The target is the YebF/Cmi domain of protein YebF from Yersinia pestis.

Target sequence: KVPACIGLNQSQVATQVKRDFLQNRIPRWEADKKQLGTDKPVVWINVVDIIGKDDIWQVPLIARGNKGDKTYQVVLDCKSGTMTYTGL

Starting antibody Fv, numbered sequentially along each chain: VH: QVQLVQSGAEVKKPGASVKVSCKASGYTFTLYPMHWVRQAPGQGLEWMGYINGYLDLTNYHQNFKDRVTMTRDTSISTAYMELSRLRSDDTAVYYCARRDLIKTRERSDFPWGQGTTVTVSS VL: DIVMSQSPSSLSASVGDRVTITCKSSQSLLNEDFEIEPLAWYQQKPGKSPKLLIYWNPNRSSGVPDRFSGSGSGTDFTLTISSLQPEDFATYYCQQQSGYLTFGQGTKLEIK

Folding the sequences together gives this model.
Amino acid sequence: KVPACIGLNQSQVATQVKRDFLQNRIPRWEADKKQLGTDKPVVWINVVDIIGKDDIWQVPLIARGNKGDKTYQVVLDCKSGTMTYTGL
Amino acid sequence: QVQLVQSGAEVKKPGASVKVSCKASGYTFTLYPMHWVRQAPGQGLEWMGYINGYLDLTNYHQNFKDRVTMTRDTSISTAYMELSRLRSDDTAVYYCARRDLIKTRERSDFPWGQGTTVTVSS
Amino acid sequence: DIVMSQSPSSLSASVGDRVTITCKSSQSLLNEDFEIEPLAWYQQKPGKSPKLLIYWNPNRSSGVPDRFSGSGSGTDFTLTISSLQPEDFATYYCQQQSGYLTFGQGTKLEIK
Repeated sequence: KVPACIGLNQSQVATQVKRDFLQNRIPRWEADKKQLGTDKPVVWINVVDIIGKDDIWQVPLIARGNKGDKTYQVVLDCKSGTMTYTGL
Repeated sequence: QVQLVQSGAEVKKPGASVKVSCKASGYTFTLYPMHWVRQAPGQGLEWMGYINGYLDLTNYHQNFKDRVTMTRDTSISTAYMELSRLRSDDTAVYYCARRDLIKTRERSDFPWGQGTTVTVSS
Repeated sequence: DIVMSQSPSSLSASVGDRVTITCKSSQSLLNEDFEIEPLAWYQQKPGKSPKLLIYWNPNRSSGVPDRFSGSGSGTDFTLTISSLQPEDFATYYCQQQSGYLTFGQGTKLEIK
């Protein structure tokens, strides 16, 4: 479940995705946590790479950990209230 | 292995339109934007825009936005670029390219299409 | 928009020479949190698609010979070829990768 996100701009979307990744996703993803070597990776979202229309957003996210980096393509669907992560 | 295979060369008259295709294989098509870049004879590389494979969202460079349309057909993993109201200075090689968002351990084969030559002449 | 300016526009050199090509961006490309600069270098030979040499400066792409190296930071970047080979005759482009694909205008390298 994601917070309400209808009407957000790219910067606000980046903030929501970063928060969700760090608070809700990476703590539960044991394989990804192991690959990164931490449950608190540094996160980079380049706001200019965020593409959105009709409150649906595609957000590239790079996480940097002690053992390496991992990139995700994140889809935030504000109408259905879902956030879907695909490892790249 | 990632491959981008483009449609063949086109000869067009001024005022016509051209539609170039780019068929992708070797990766999940909807996860990466497809970019279009052109190169006029003897000139440098000129970015035209991209289409997001997931949502059909486009972003066009200001110089092309009133003449270019980028589309895709996910069922055949193919992106398209259509340029309308052609003029002689649109003569160029048109490339599709997948943008890499991550460090590529095995992607020394940089994922650009082979190019499509479009010649605009009377 | 970030403007990328290359110099020189062209140069001639002999096999075995050390060659440098410079690229300036209109604003800093440094991402301090990741300590990366999303700047790439491409080689393009006549009739061929561009080939990636350097990504996220100064990382060399797989299969690219050791004689190619990227350096610089912030706004000033350099591609160096330490010992020029006959197959290095090409045009070289820098590209910023912070969003759009913004290219420098190119540097044509000719073998004397």

None of these binders has been made or tested; all structures and binding effects are computed predictions.

The first mutant changes heavy leucine 57 to asparagine in CDR-H2 and is a slightly better predicted binder than the starting design. The leucine rests against target Ile51 and Lys53, whereas the asparagine keeps the Lys53 contact and hydrogen-bonds to the backbone of target Gly52. Heavy Asp56 also gains a salt bridge to target Lys53, and heavy Thr30 a backbone hydrogen bond to target Gln58. A small amide may suit this accessible stretch of backbone. The mutant becomes the baseline.

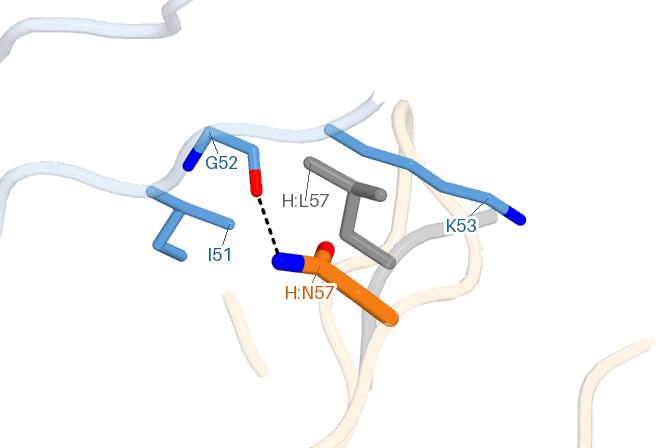
Heavy leucine 57 to asparagine, with the old side chain in gray, the new one in orange and target Ile51, Gly52 and Lys53 in blue. Only one of the repeated predictions is pictured each time, with dashes for its possible hydrogen bonds; the text goes by what most predictions agree on, which may be fewer bonds.

Changing heavy tyrosine 32 to methionine in CDR-H1 gives a mutant far inferior to the baseline by the score. The tyrosine only grazes target Leu88, and the mutant cannot be placed reliably on the target. So light a contact does not explain so large a loss, though the ring may help shape the loop. Tyrosine stays.

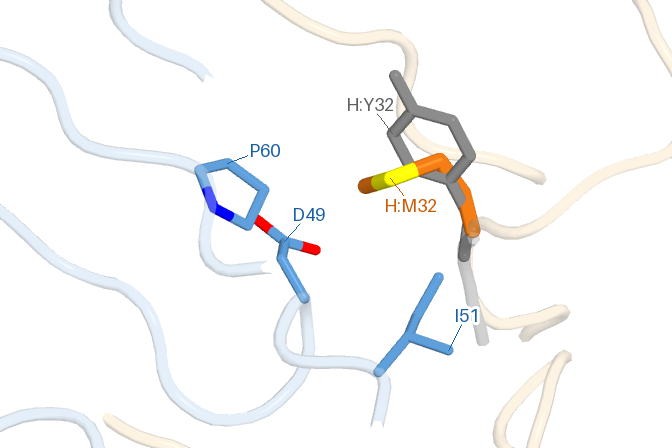
Heavy tyrosine 32 to methionine, with the old binder overlaid on the new pose near target Asp49, Ile51 and Pro60.

A mutant combining light isoleucine 36 to valine and light proline 38 to tyrosine, both in CDR-L1, underperforms in silico and is dropped. In the baseline, the isoleucine leans on target Trp44 and the proline has no lasting target contact. The mutant's binding mode is uncertain. Either the shorter side chain or the loss of proline's rigidity could be responsible.

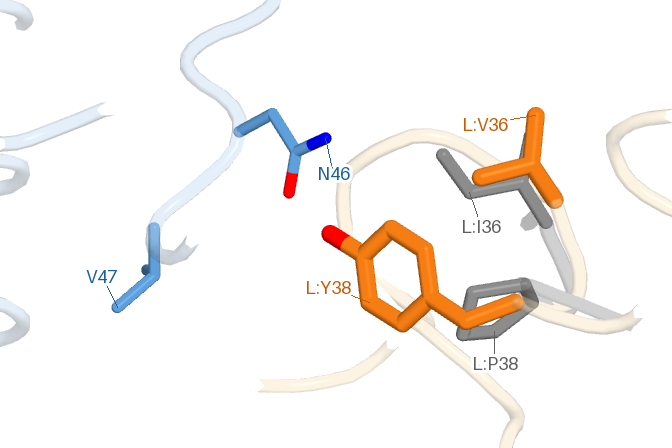
Light isoleucine 36 to valine and proline 38 to tyrosine, with the old binder overlaid on the new pose near target Asn46 and Val47.

Mutating light phenylalanine 34 to aspartate in CDR-L1 yields a far poorer predicted binder. The phenylalanine lies against target Trp44, Ile62 and Arg64, all on strands. No dependable pose emerges with aspartate, but a charged group would plausibly be costly to bury on this largely hydrophobic patch, even with an arginine nearby. The baseline stands.

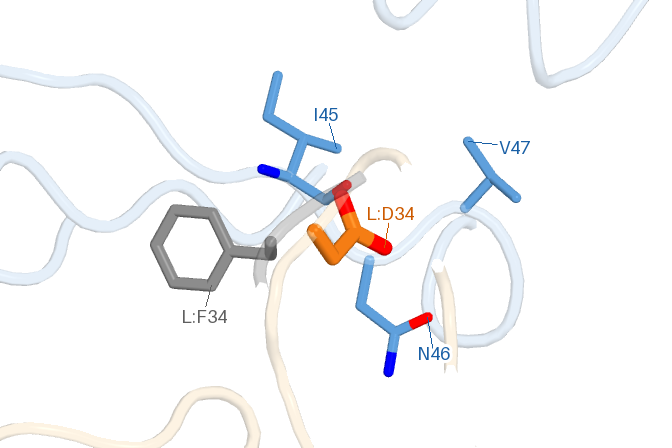
Light phenylalanine 34 to aspartate, with the old binder overlaid on the new pose near target Ile45, Asn46 and Val47.

Light phenylalanine 34 to tyrosine, paired with light serine 98 to methionine in CDR-L3, is far inferior by the score and is not kept. In the baseline, the phenylalanine covers the patch around target Trp44 and the serine just brushes target Val48. The mutant's placement is too uncertain to interpret. The added hydroxyl, the bulkier methionine or both may fit poorly.

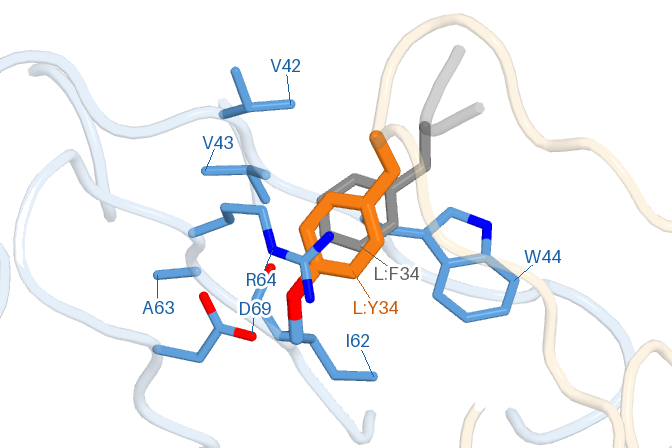
Light phenylalanine 34 to tyrosine, with target residues including Val42, Trp44, Ile62 and Arg64.

With heavy proline 33 to asparagine in CDR-H1 and heavy isoleucine 102 to proline in CDR-H3, the mutant outperforms the baseline in silico by a wide margin. Heavy Pro33 skims target Ile51, while its replacement has no stable contact. Heavy Ile102 sits against target Trp44 and Ile62, whereas the new proline makes a backbone hydrogen bond to target Thr71. Heavy Asn57 also gains contact with target Ile51. Proline may hold CDR-H3 in a favorable shape, but neither mutation can be credited alone. Both enter the baseline.

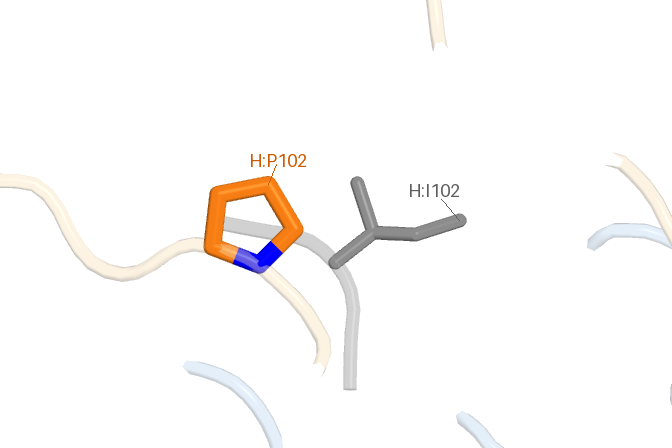
Heavy isoleucine 102 to proline, with the old binder overlaid on the new pose and no target residue near enough to draw.

The next mutant carries heavy threonine 104 to arginine in CDR-H3, light phenylalanine 34 to asparagine, and light glutamine 97 to aspartate in CDR-L3. It is about level with the baseline by the score. Where the threonine touches target Asp69, the arginine forms a salt bridge, though it also lies against the like-charged target Arg64. Light Asn34 keeps target Trp44 but gives up Val42, Ile62 and Arg64, and light position 97 stays out of regular contact.

Elsewhere, heavy Tyr54, Leu101 and Arg105 gain contacts with target Gln58, Gln73 and Gly65, respectively. Heavy Tyr50 leaves target Ile51, and heavy Arg99 loses its salt bridge to target Asp49. Gains and losses may cancel, and the baseline is unchanged.

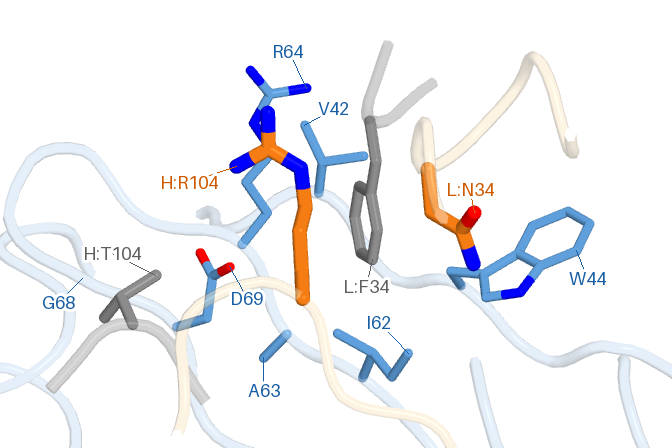
Light phenylalanine 34 to asparagine and heavy threonine 104 to arginine, with target residues including Trp44, Ile62, Arg64 and Asp69.

Combining heavy leucine 31 to asparagine in CDR-H1 with heavy asparagine 57 to leucine makes a far poorer predicted binder. Heavy position 31 keeps its backbone hydrogen bond to target Gln73 but no longer packs against Gln73, Thr86 and Leu88. Heavy Leu57 touches target Ile51, Gly52 and Lys53, but its side chain cannot hydrogen-bond to Gly52. Among other shifts, heavy Thr30 loses its bond to target Gln58 and heavy Tyr54 leaves target Val75. New contacts, such as a backbone bond from heavy Asp56 to target Lys53, apparently fail to compensate. Neither mutation is kept.

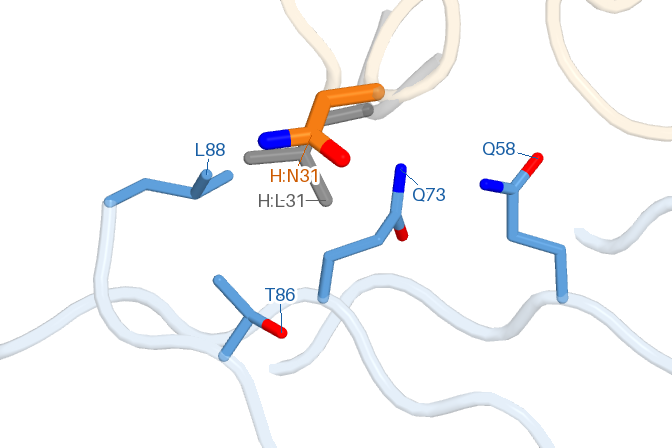
Heavy leucine 31 to asparagine beside target Gln58, Gln73, Thr86 and Leu88.

Heavy threonine 104 to arginine and light glutamine 97 to aspartate, now joined by light serine 61 to asparagine in CDR-L2, are slightly superior by the score. The arginine retains threonine's contact with target Asp69 and adds a salt bridge to it, while approaching the positive target Arg64. Light Asp97 comes near the negative target Asp49, and neither residue at light position 61 engages the target. The salt bridge may narrowly outweigh the repulsions, though its effect is not isolated. All three mutations join the baseline.

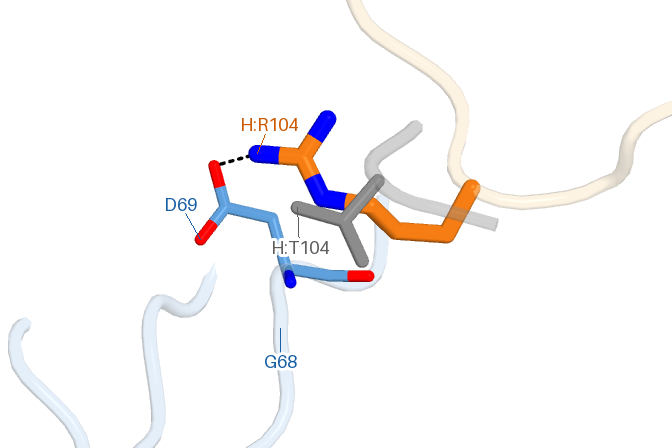
Heavy threonine 104 to arginine beside target Gly68 and Asp69.

In CDR-L1, light glutamate 32 to serine together with light glutamate 35 to lysine slightly outperforms the baseline in silico. Neither position has a persistent target contact before or after, so contacts do not explain the gain. An altered loop charge or shape might contribute. Both mutations are carried forward.

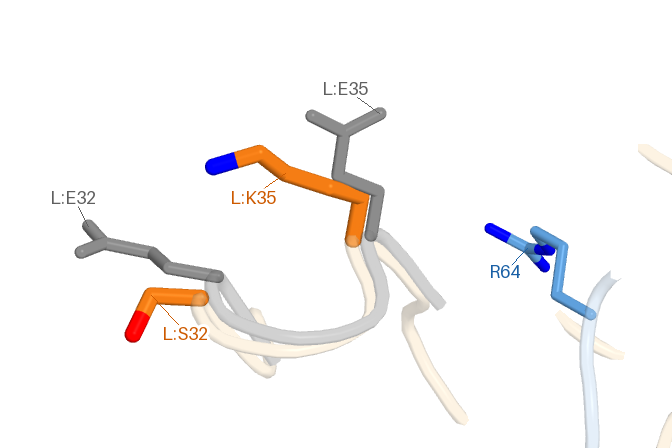
Light glutamate 32 to serine and glutamate 35 to lysine, shown with target Arg64.

Heavy asparagine 52 to serine with heavy tyrosine 54 to leucine, both in CDR-H2, gives a comparable predicted binder. Serine preserves the hydrogen bond to target Gln58 but not the contact with Ile51, and leucine takes over tyrosine's place on target Val75. Heavy Asn33 gains a bond to target Gln58 as heavy Thr30 loses one. The smaller residues seem to do much the same jobs, and the baseline is retained.

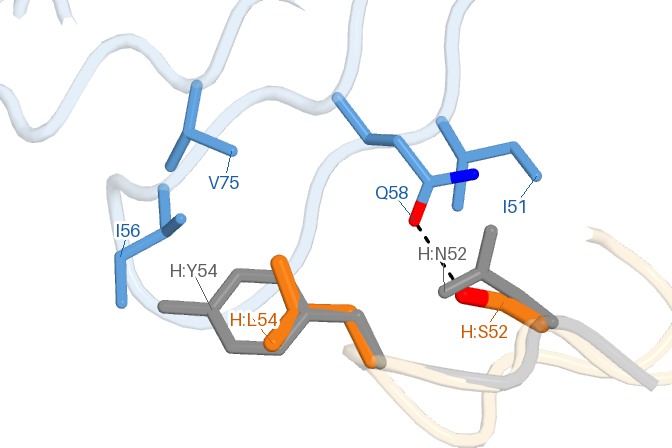
Heavy asparagine 52 to serine and tyrosine 54 to leucine beside target Ile51, Ile56, Gln58 and Val75.

Heavy asparagine 57 to methionine is inferior by the score. Methionine still touches target Ile51 and reaches Lys53, but the hydrogen bond to the Gly52 backbone is gone. So are the salt bridges from heavy Asp56 to target Lys53 and heavy Arg99 to target Asp49, although CDR-H3 gains contacts at target Lys67 and Gly68. Together with the leucine results, this suggests that a hydrogen bond is worth more here than hydrophobic bulk. Asparagine stays.

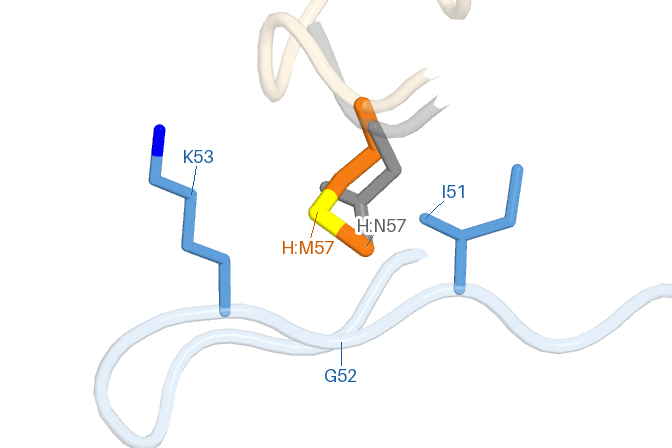
Heavy asparagine 57 to methionine beside target Ile51, Gly52 and Lys53.

On its own, heavy leucine 31 to asparagine performs about the same as the baseline in silico and is not adopted. The backbone bond to target Gln73 and the contact with Leu88 survive, while packing against Gln73 and Thr86 is lost. CDR-H3 adjusts: heavy Leu101 gains a backbone bond to target Thr71, and heavy Arg104 loses its salt bridge to target Asp69. The earlier double mutant's large drop may therefore stem from heavy Leu57 or from the pairing, although the baselines differ.

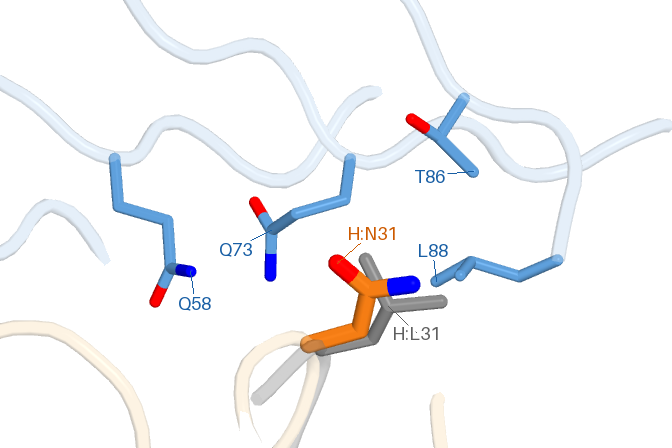
Heavy leucine 31 to asparagine, shown with target Gln58, Gln73, Thr86 and Leu88.

Light asparagine 31 to serine in CDR-L1 plus light leucine 101 to isoleucine in CDR-L3 is roughly equal by the score. The asparagine rests on target Trp44, which the shorter serine scarcely reaches, and light position 101 has no consistent contact either way. Heavy Arg99 and Arg104 lose their salt bridges to target Asp49 and Asp69, suggesting that neither bridge is essential. The baseline stays as it is.

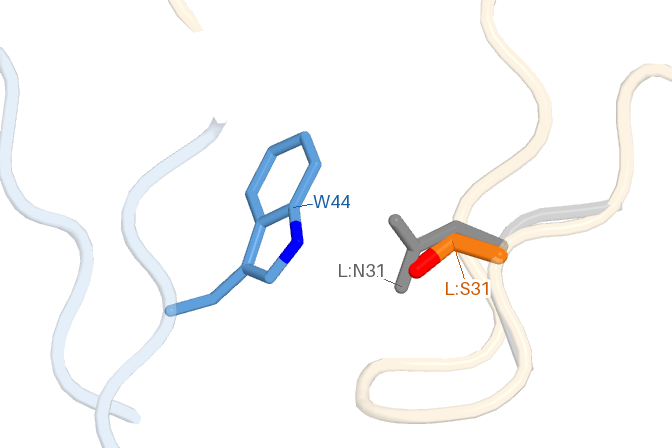
Light asparagine 31 to serine beside target Trp44.

A mutant with light phenylalanine 34 to asparagine and light proline 38 to tyrosine underperforms in silico and is set aside. Light Asn34 again holds only target Trp44, losing Val42, Ile62 and Arg64, including the backbone bond to Arg64. Unlike the proline, light Tyr38 reaches the target, hydrogen-bonding to Asn46 and Asp49. Heavy-chain packing also rearranges, with Leu101 moving from target Pro60 to Gln73 and Pro102 from target Ile62 to Asp49. The new polar bonds may not repay the lost hydrophobic contact, but the two mutations' effects cannot be separated.

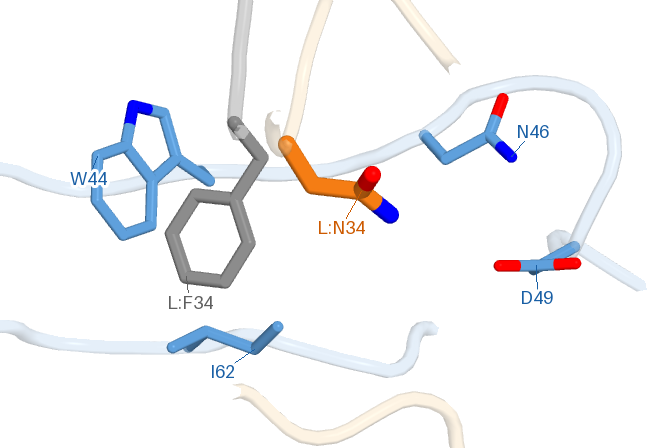
Light phenylalanine 34 to asparagine, with the old binder overlaid on the new pose near target Trp44, Asn46, Ile62 and Asp49.

The best design overall carries heavy Asn33, Asn57, Pro102 and Arg104 with light Ser32, Lys35, Asn61 and Asp97. It is a far better predicted binder than the starting design, and its interface is modelled with confidence.

Final sequence: VH: QVQLVQSGAEVKKPGASVKVSCKASGYTFTLYNMHWVRQAPGQGLEWMGYINGYLDNTNYHQNFKDRVTMTRDTSISTAYMELSRLRSDDTAVYYCARRDLPKRRERSDFPWGQGTTVTVSS VL: DIVMSQSPSSLSASVGDRVTITCKSSQSLLNSDFKIEPLAWYQQKPGKSPKLLIYWNPNRNSGVPDRFSGSGSGTDFTLTISSLQPEDFATYYCQQDSGYLTFGQGTKLEIK

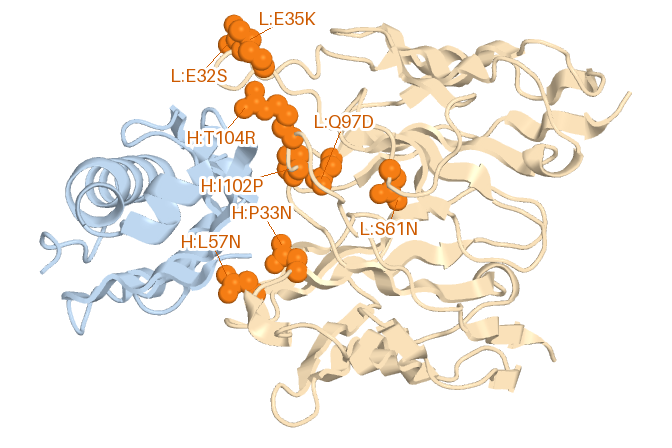
The whole final complex, with the target in pale blue, the binder in pale orange and side chains that differ from the start as orange spheres.

The predictions favor a binder that covers the target's hydrophobic strand residues and hydrogen-bonds to the backbone nearby. On the light chain, Phe34 spans target Val42, Trp44, Ile62 and Arg64, with light Asn31, Ile36 and Trp56 also meeting Trp44. In CDR-H2, heavy Tyr50 and Leu55 cover target Ile51, Asp56 pairs with target Lys53, and Asn57 supplies a small polar side chain for the target Gly52 backbone. Heavy position 52 appears to accept either asparagine or serine opposite target Gln58, and position 54 either tyrosine or leucine on target Val75. Heavy position 31 bonds to target Gln73 through its backbone and can tolerate asparagine.

The largest predicted gain comes with heavy Asn33 and Pro102 together. In the final CDR-H3, Leu101 and Pro102 lie over target Ile62, while basic residues at positions 103 to 105 reach target Leu88, Asp69 and Asn66, respectively. Individual salt bridges from this loop appear dispensable.

The predictions disfavor leucine or methionine at heavy position 57, methionine in place of heavy Tyr32, and aspartate in place of light Phe34. No mutant replacing light Phe34 improves on its baseline, and both containing light Tyr38 underperform in silico, although that tyrosine is never tried alone.